Side-chain preferences of an antibody Fv directed at a DUF2442 protein

A phenylalanine in the N-terminal loop marked one edge of the site on the target, a DUF2442 domain-containing protein from Chloroflexota. Beside it lay acidic loops and a helix bearing basic residues. All structures and effects described here were predicted, and none rested on measured binding.

The target sequence was: MAIFIDPVAVEPRNGYRIWVRYEDGVEGELDLSHLAGEGVFKAWDDRAFFEGVHINEEGGCVSWGCPPGSDMELDVAPDTGYARLLGITRERISAMSDEDEFFAAVEQAQRARKLAVNA

The starting Fv was: VH: QVQLQESGPGLVKPSQTLSLTCSFSGFSRFIGRVSIGWIRQPSGKGLEWLAHIEYDDDKSYNPSLKSRLTISKDTSKNQVSLKITSVTAADTAVYFCARLFSNIKVFSSWGQGTLVTVSS VL: DIQMTQSTSSLSASVGDRVTITCRASQSINNDLNWYQQKPGKAVKLLIYWASLLMSGVPSRFSGSGSGTDYTLTISSLQQEDFATYFCQQSDELPFTFGQGTKLEIK

Predicted complex (target, then binder):
């Protein structure tokens, strides 16, 4: 099952970090340096391109648009960013074998978040 | 910007079937990734949840209306429909559709509502 | 079914006032309590979920609190645009049920 809570705001930060806020108010910084310099993310070598990060409202995602010479948009998965802001590590997400495991982890993190709010 | 818009007949005679449609605009996600609910409000009164259909086609209905309700979606048109059979004057209300965030159970985005009057 | 009661149906206040709206559930709802704002001719707006969490874009003057059966919505300094009807809603169990609403009017 997928999570249908979309990002609504994004700002670039130093390095390869972004700040993102989601519809339900979950927000924070995401460090994307693990992608930098790999494949299509070489486009981030251009600092002005990286700082052009925005919300693609049509796709409900964080996007940089098309790199020069490409007709494919460079974006990042909104569900993965959300999970990381809930405290699920990038390493744990990478180790998950299917969407059901991912959804269960997000649901568990949301339950923990609710308990913390209620405490 | 996600926008939902209700469409309905405005006036329906008693004993007939009321058909309502919820349409999406400014929304790139398919109806198969969206959960939609229906809520109604009689004039000057409170809100009553009627039904919702989840992104995976799970359906839930308010038991107080029993089997009079049918919710369905048409993925080719990005629409969700609600039918209410055997209407009476008690079904006169403003009808809203709203996006449901299934994992936290909230109605995050609402249409502006459509008035349906049941009258002879 | 869980009954939701807003004991005050209408409340008069002035811009700048601190306003508190209350909601009581007929049984414990484990903070599965949402607050909505309704203005005539406008789409209903979700303000708060899980009793106290603000939706994105909701001004920080809105806050929610409570637990068990008793919940409150607080507006710390009332603005002109806050005059509306406010509904609580429980999402602990189906059928989802709403309070009857509290209309906030200009004094």
């Amino acid at each position: 099952m997928a999570i249908f809570i979309d990002p609504v705001a994004v700002e670039p930060r130093n390095g390869y970090r972004i700040w993102v806020r989601y519809e339900d108010g979950v927000e924070g910084e995401l460090d994307l340096s693990h992608l930098a310099g790999e494949g299509v993310f070489k486009a981030w070598d251009d600092r002005a391109f990286f700082e052009g990060v925005h919300i693609n409202e049509e796709g409900g995602c964080v996007s940089w648009g098309c790199p020069p010479g490409s007709d494919m948009e460079l974006d990042v998965a909104p569900d993965t960013g959300y999970a990381r802001l809930l405290g699920i590590t990038r390493e744990r997400i990478s180790a998950m074998s299917d969407e059901d495991e991912f959804f269960a982890a997000v649901e568990q993190a949301q339950r923990a978040r609710k308990l913390a709010v209620n405490a | 910007q996600v926008q939902l818009q209700e469409s309905g007949p405005g006036l329906v005679k008693p004993s007939q079937t009321l058909s309502l449609t919820c349409s999406f605009s400014g929304f790139s996600r398919f109806i198969g990734r969206v959960s939609i609910g229906w809520i109604r409000q009689p004039s000057g009164k409170g809100l009553e949840w009627l039904a919702h259909i989840e992104y995976d086609d799970d359906k839930s209905y308010n038991p107080s209306l029993k089997s009079r309700l049918t919710i369905s979606k048409d993925t080719s048109k990005n629409q969700v429909s609600l039918k209410i059979t055997s209407v009476t004057a008690a079904d006169t209300a403003v009808y809203f559709c709203a996006r449901l965030f299934s994992n936290i159970k909230v109605f995050s985005s609402w249409g502006q509502g459509t008035l349906v009057t049941v009258s002879s | 079914d869980i009954q939701m009661t807003q004991s005050t149906s209408s409340l008069s206040a002035s811009v700048g006032d601190r306003v508190t709206i209350t909601c009581r559930a007929s049984q414990s709802i484990n903070n599965d309590l949402n607050w909505y704002q309704q203005k005539p001719g406008k789409a209903v707006k979700l303000l708060i979920y899980w009793a106290s969490l603000l939706m994105s874009g909701v001004p920080s003057r809105f806050s929610g609190s409570g637990s068990g059966t008793d919940y409150t919505l607080t507006i710390s300094s009332l603005q002109q645009e806050d005059f509306a009807t406010y509904f609580c809603q429980q999402s602990d169990e189906l059928p989802f049920t709403f309070g009857q609403g509290t209309k906030l009017e200009i004094k």

Numbering ran sequentially along each chain rather than by an antibody scheme, and binder residues are marked heavy or light. In the starting model, heavy R33 and Y55 lay against target F4, and heavy R99 paired with target E23. The light chain spanned the target's E23–D24 loop and its helix from Q110 to N118. Each trial was made on, and compared with, the best design so far, termed the template.

Trial 1 combined heavy S28->K + heavy Y55->V + light S56->K, which was predicted to be strongly detrimental to binding. Heavy S28 had only grazed target E58 to G60, but heavy Y55 had covered target M1 and F4, and light S56 had hydrogen bonded to target R21 and the E23 backbone. The variant could not be placed reliably, and no single mutation could be blamed.

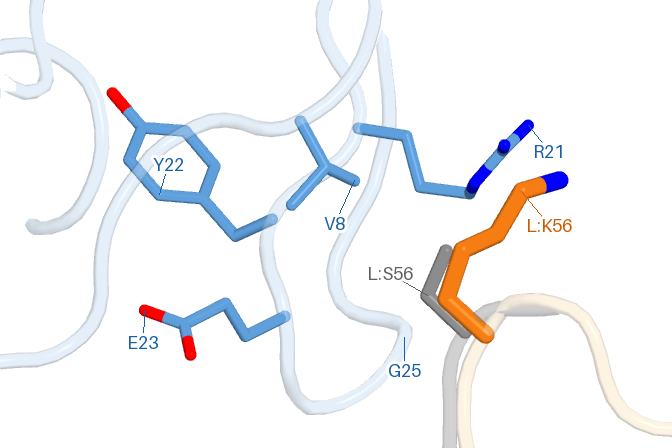
Light S56->K overlaid on the template's pose near target R21, Y22 and E23, with the old side chain gray, the new one orange and target residues blue. In every panel, a dashed line is a polar contact in that particular model; the text goes by what most predictions agree on, which may be fewer bonds.

In trial 2, heavy R29->E appeared to leave the computed affinity far lower. The arginine had made only glancing contact with target G59 and P78, and the variant had no dependable pose, so contacts did not explain the loss. A charge reversal beside acidic loops may have been repulsive.

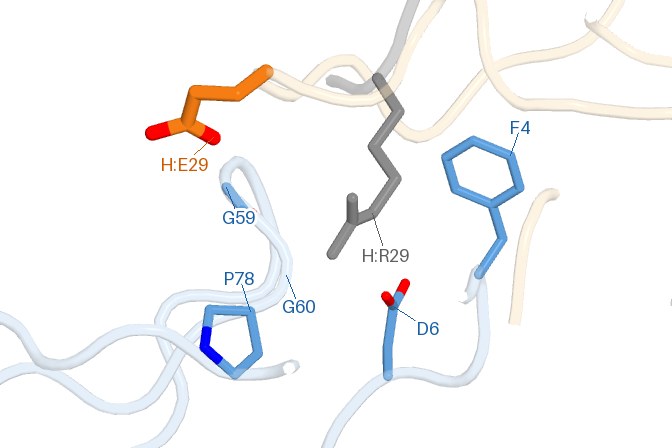
Heavy R29->E overlaid on the template's pose near target D6, G59, G60 and P78.

The light S52->K variant of trial 3, set against the template, was a stronger predicted binder. Serine had scarcely reached target V117, whereas lysine lay against it and hydrogen bonded to its backbone. The longer side chain probably supplied the reach needed at this end of the helix, and the variant became the template.

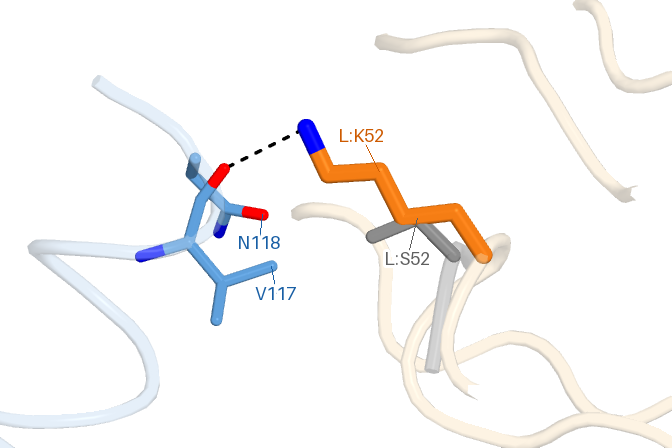
Light S52->K beside target V117 and N118.

Trial 4 introduced heavy S102->W, and the expected result was essentially no change in binding. Serine had brushed target M1, while tryptophan packed against target F103 and V106. Heavy R33 lost its contact with target F4, perhaps offsetting the added hydrophobic surface, and the mutation was not kept.

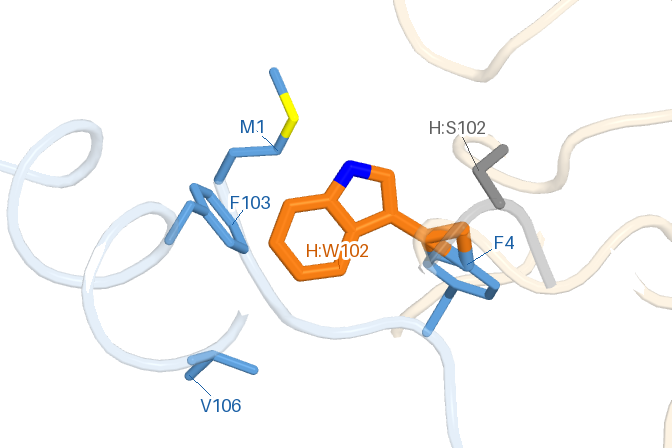
Heavy S102->W among target M1, F4, F103 and V106.

As far as predicted binding went, light W50->Q in trial 5 was highly detrimental. The indole had rested across target Q110, R113 and K114, and without it no trustworthy complex emerged. A broad aromatic face suits long polar and cationic side chains, and glutamine presumably could not stand in for it.

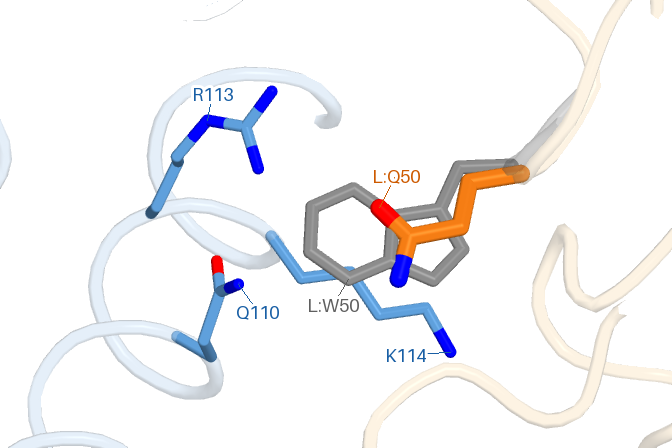
Light W50->Q overlaid on the template's pose beside target Q110, R113 and K114.

In trial 6, light L54->D seemed to leave modelled affinity about where it was. Both residues stayed at the fringe of target D24 and G25, which may explain the tolerance. Heavy R33 left target F4 and light S56 lost its bonds to the target Y22 and G25 backbone, at no evident cost. The template was unchanged.

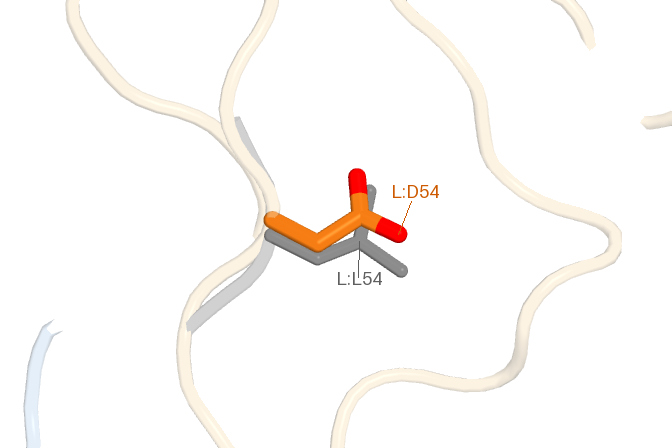
Light L54->D, with no target residue near enough to be drawn.

Trial 7 gave the heavy F101->L variant, computed to bind more strongly than the template. Phenylalanine had contacted target I5 and E23, and leucine kept only E23. Other contacts also lapsed, including the bond from light K52 to the target V117 backbone, so the contacts did not account for the gain. Leucine was carried forward.

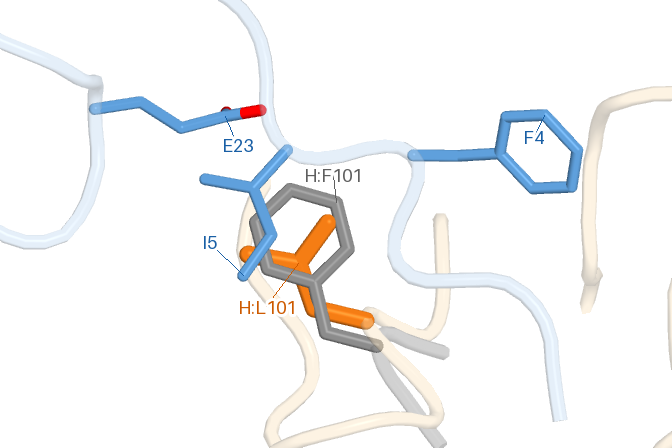
Heavy F101->L beside target F4, I5 and E23.

When the binder took on heavy I31->K in trial 8, the prediction was no appreciable change in binding. Neither residue held a steady contact with the target. Elsewhere, heavy R29 engaged target G60 and P78 while heavy R99 lost a salt bridge to target D6, among other shifts that may have cancelled out. The template stayed as it was.

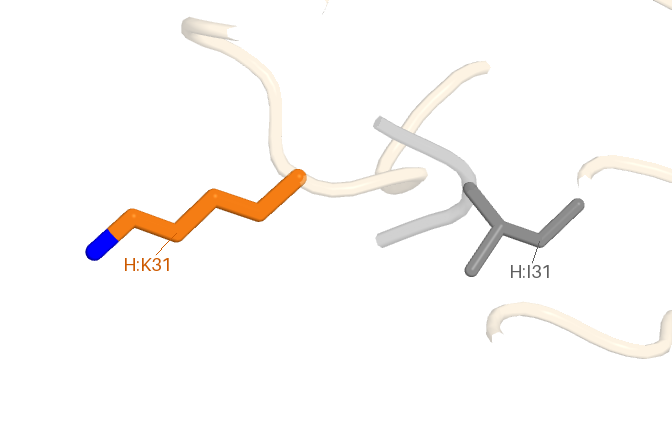
Heavy I31->K, with the template overlaid on the new pose and no target residue near enough to be drawn.

In trial 9, heavy F30->Y + heavy I31->K + heavy I104->L was beneficial to predicted binding. Heavy F30 had lacked a stable contact, whereas tyrosine packed against target F4 and hydrogen bonded to target D6. Heavy K31 stayed clear of the target, and heavy L104 retained target D24 but gave up I5. Heavy R29 also gained bonds to the target I5 and G60 backbone and contact with P78. This trial alone could not apportion the credit, and all three mutations entered the template.

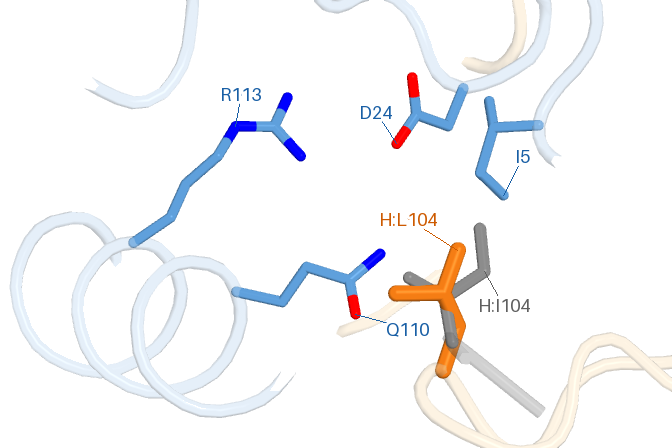
Heavy I104->L among target I5, D24, Q110 and R113.

Heavy L104->V, in trial 10, appeared to lower the expected affinity. Leucine had rested on target D24, but valine merely skimmed target Q110, and heavy F27 withdrew from target D6, E57 and G59. Valine was probably too short to reach target D24, as both leucine and isoleucine had done.

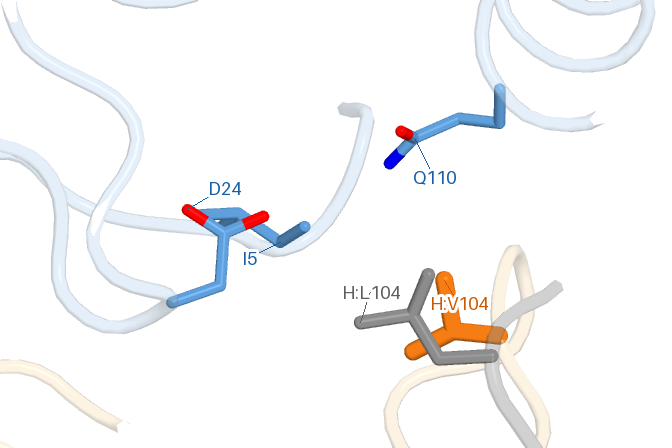
Heavy L104->V near target I5, D24 and Q110.

The heavy S108->Y variant of trial 11 was modelled as a weaker binder than the template. Tyrosine packed against target E23, which serine had hardly touched, but heavy R99 lost its salt bridge to target D6 and heavy N103 its hydrogen bond to target Q110. Accommodating the ring may have displaced more valuable interactions.

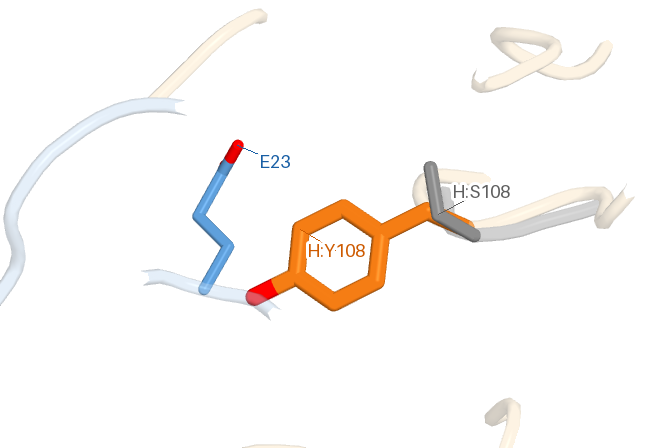
Heavy S108->Y beside target E23.

With light S56->N in trial 12, the computed result was a loss of binding strength. Asparagine kept the main-chain bond with target E23, touched target V8 and R21, and hydrogen bonded to the latter. It lacked serine's bonds to the target Y22 and G25 backbone, suggesting that a small hydroxyl fitted this turn better than an amide.

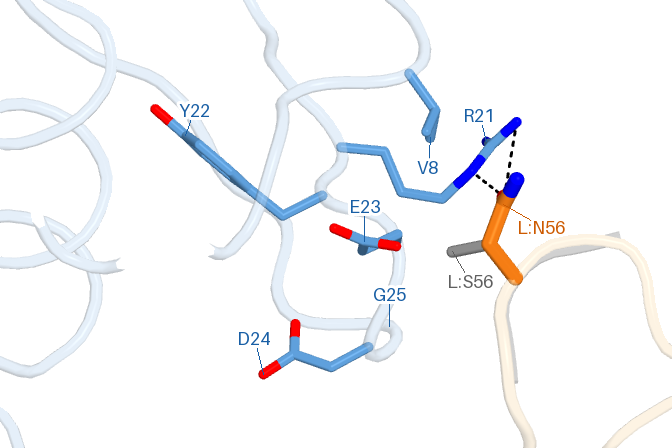
Light S56->N beside target V8 and R21 to G25.

For predicted binding, light M55->Q in trial 13 was severely detrimental. Methionine's packing against target D24 gave way to a hydrogen bond with the target E23 backbone. Heavy F27 also left target E57 and G59, and heavy R99 parted from target D6. As the two side chains are similar in size, nonpolar character was probably what mattered.

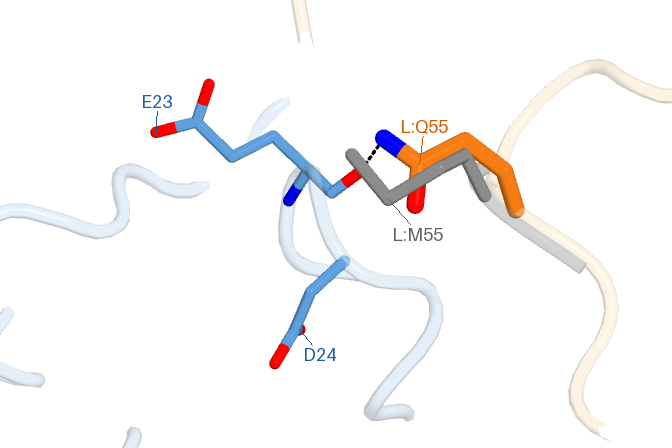
Light M55->Q beside target E23 and D24.

In trial 14, heavy L101->M + light Y49->E + light S56->A seemed to leave modelled affinity much lower. Heavy M101 kept target I5 and added E23. Light Y49 had packed against target D24 and bonded to its backbone and to target R113, all of which glutamate exchanged for a salt bridge with target K114. Light A56 lacked the bonds to the target Y22 and G25 backbone. A looser hold on this loop was a plausible cause, although no mutation was isolated.

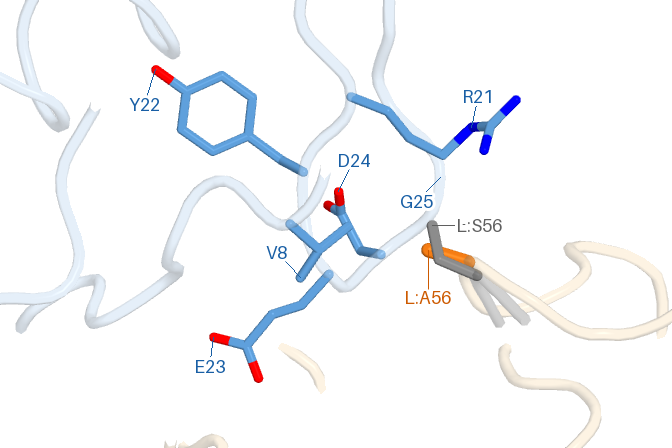
Light S56->A beside target V8 and R21 to G25.

The heavy Y30->F variant of trial 15 was a weaker predicted binder than the template. The ring still met target F4, but the hydrogen bond to target D6 was gone, as was that between heavy N103 and target Q110. This reversion isolated one mutation from trial 9 and indicated that the tyrosine hydroxyl contributed.

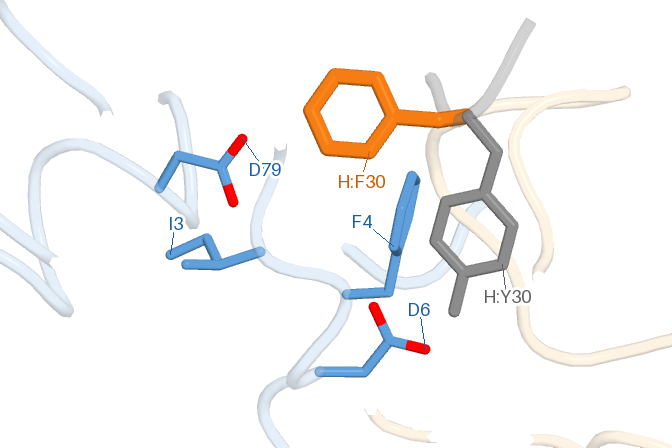
Heavy Y30->F among target I3, F4, D6 and D79.

When the binder took on heavy Y30->K in trial 16, binding was expected to weaken. Lysine retained contact with target F4 and replaced the hydrogen bond to target D6 with a salt bridge. Heavy R29 gained target C61 and D75, but heavy F27 lost target D6, E57 and G59. Charge pairing apparently did not substitute for a ring bearing a hydroxyl.

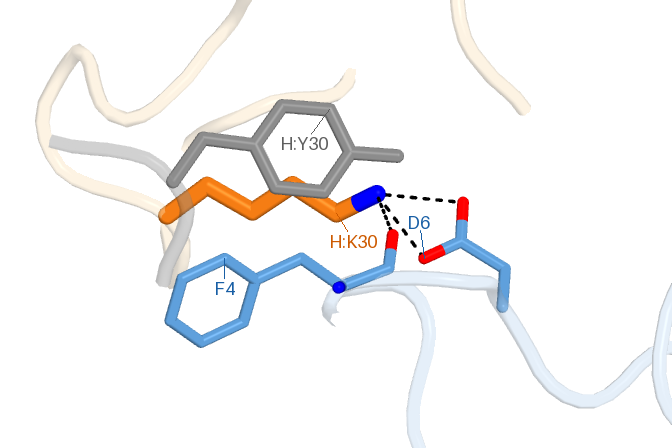
Heavy Y30->K beside target F4 and D6.

In trial 17, heavy S108->D was detrimental to computed binding. Where serine had only skirted target E23, aspartate set a like charge close to it, and heavy F27 again lost target D6, E57 and G59. Repulsion was the likely cause.

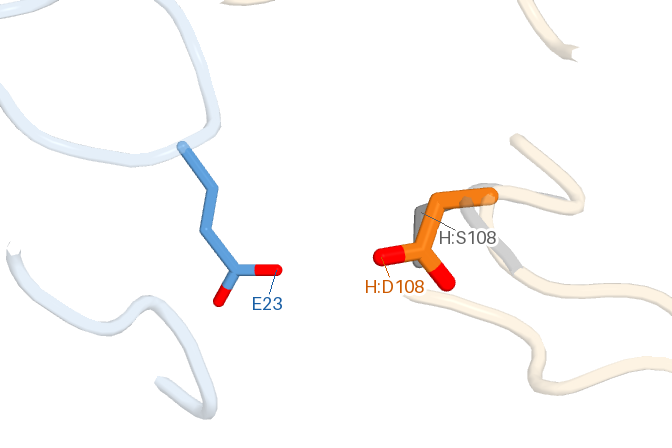
Heavy S108->D beside target E23.

The best design overall was that of trial 9, carrying light S52->K + heavy F101->L + heavy F30->Y + heavy I31->K + heavy I104->L. It was predicted to bind far better than the start, and its interface was modelled with confidence.

Its sequence was: VH: QVQLQESGPGLVKPSQTLSLTCSFSGFSRYKGRVSIGWIRQPSGKGLEWLAHIEYDDDKSYNPSLKSRLTISKDTSKNQVSLKITSVTAADTAVYFCARLLSNLKVFSSWGQGTLVTVSS VL: DIQMTQSTSSLSASVGDRVTITCRASQSINNDLNWYQQKPGKAVKLLIYWAKLLMSGVPSRFSGSGSGTDYTLTISSLQQEDFATYFCQQSDELPFTFGQGTKLEIK

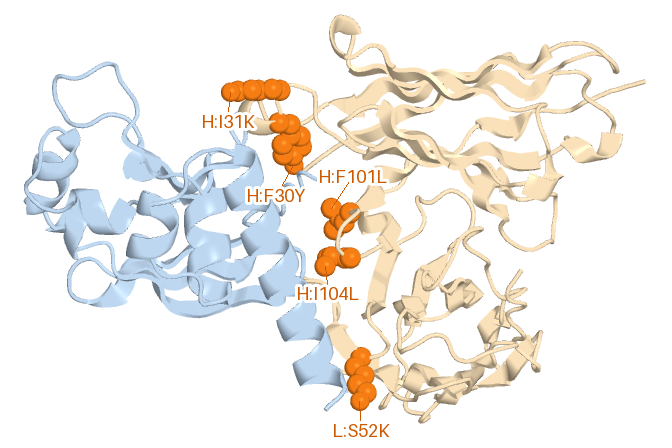
The whole final complex, with the target pale blue, the binder pale orange and side chains that differ from the start as orange spheres.

On the heavy chain, the predictions favored positive charge and hydrogen bond donors facing the acidic loops. In the final model heavy R29 paired with target D6 and D79, heavy R99 with target D6 and E23, and heavy R33 with target E99, although only the first of these arginines was varied. Heavy position 30 did best with tyrosine, which served both target F4 and D6. Leucine was preferred to phenylalanine at heavy 101 and to valine at heavy 104, and a small, neutral serine suited heavy 108. Several variants with weaker predicted binding also loosened the packing of heavy F27.

On the light chain, the predictions favored aromatic W50 against the target helix, a long K52 reaching target V117, nonpolar M55 on target D24 and a small S56 hydroxyl beside the loop backbone. Light Y49 linked loop and helix, though it was never varied alone. They disfavored acidic residues at heavy 29 and 108, bulk at heavy 108, and amides at light 50, 55 and 56. A new hydrogen bond or salt bridge was generally not expected to repay the loss of established packing.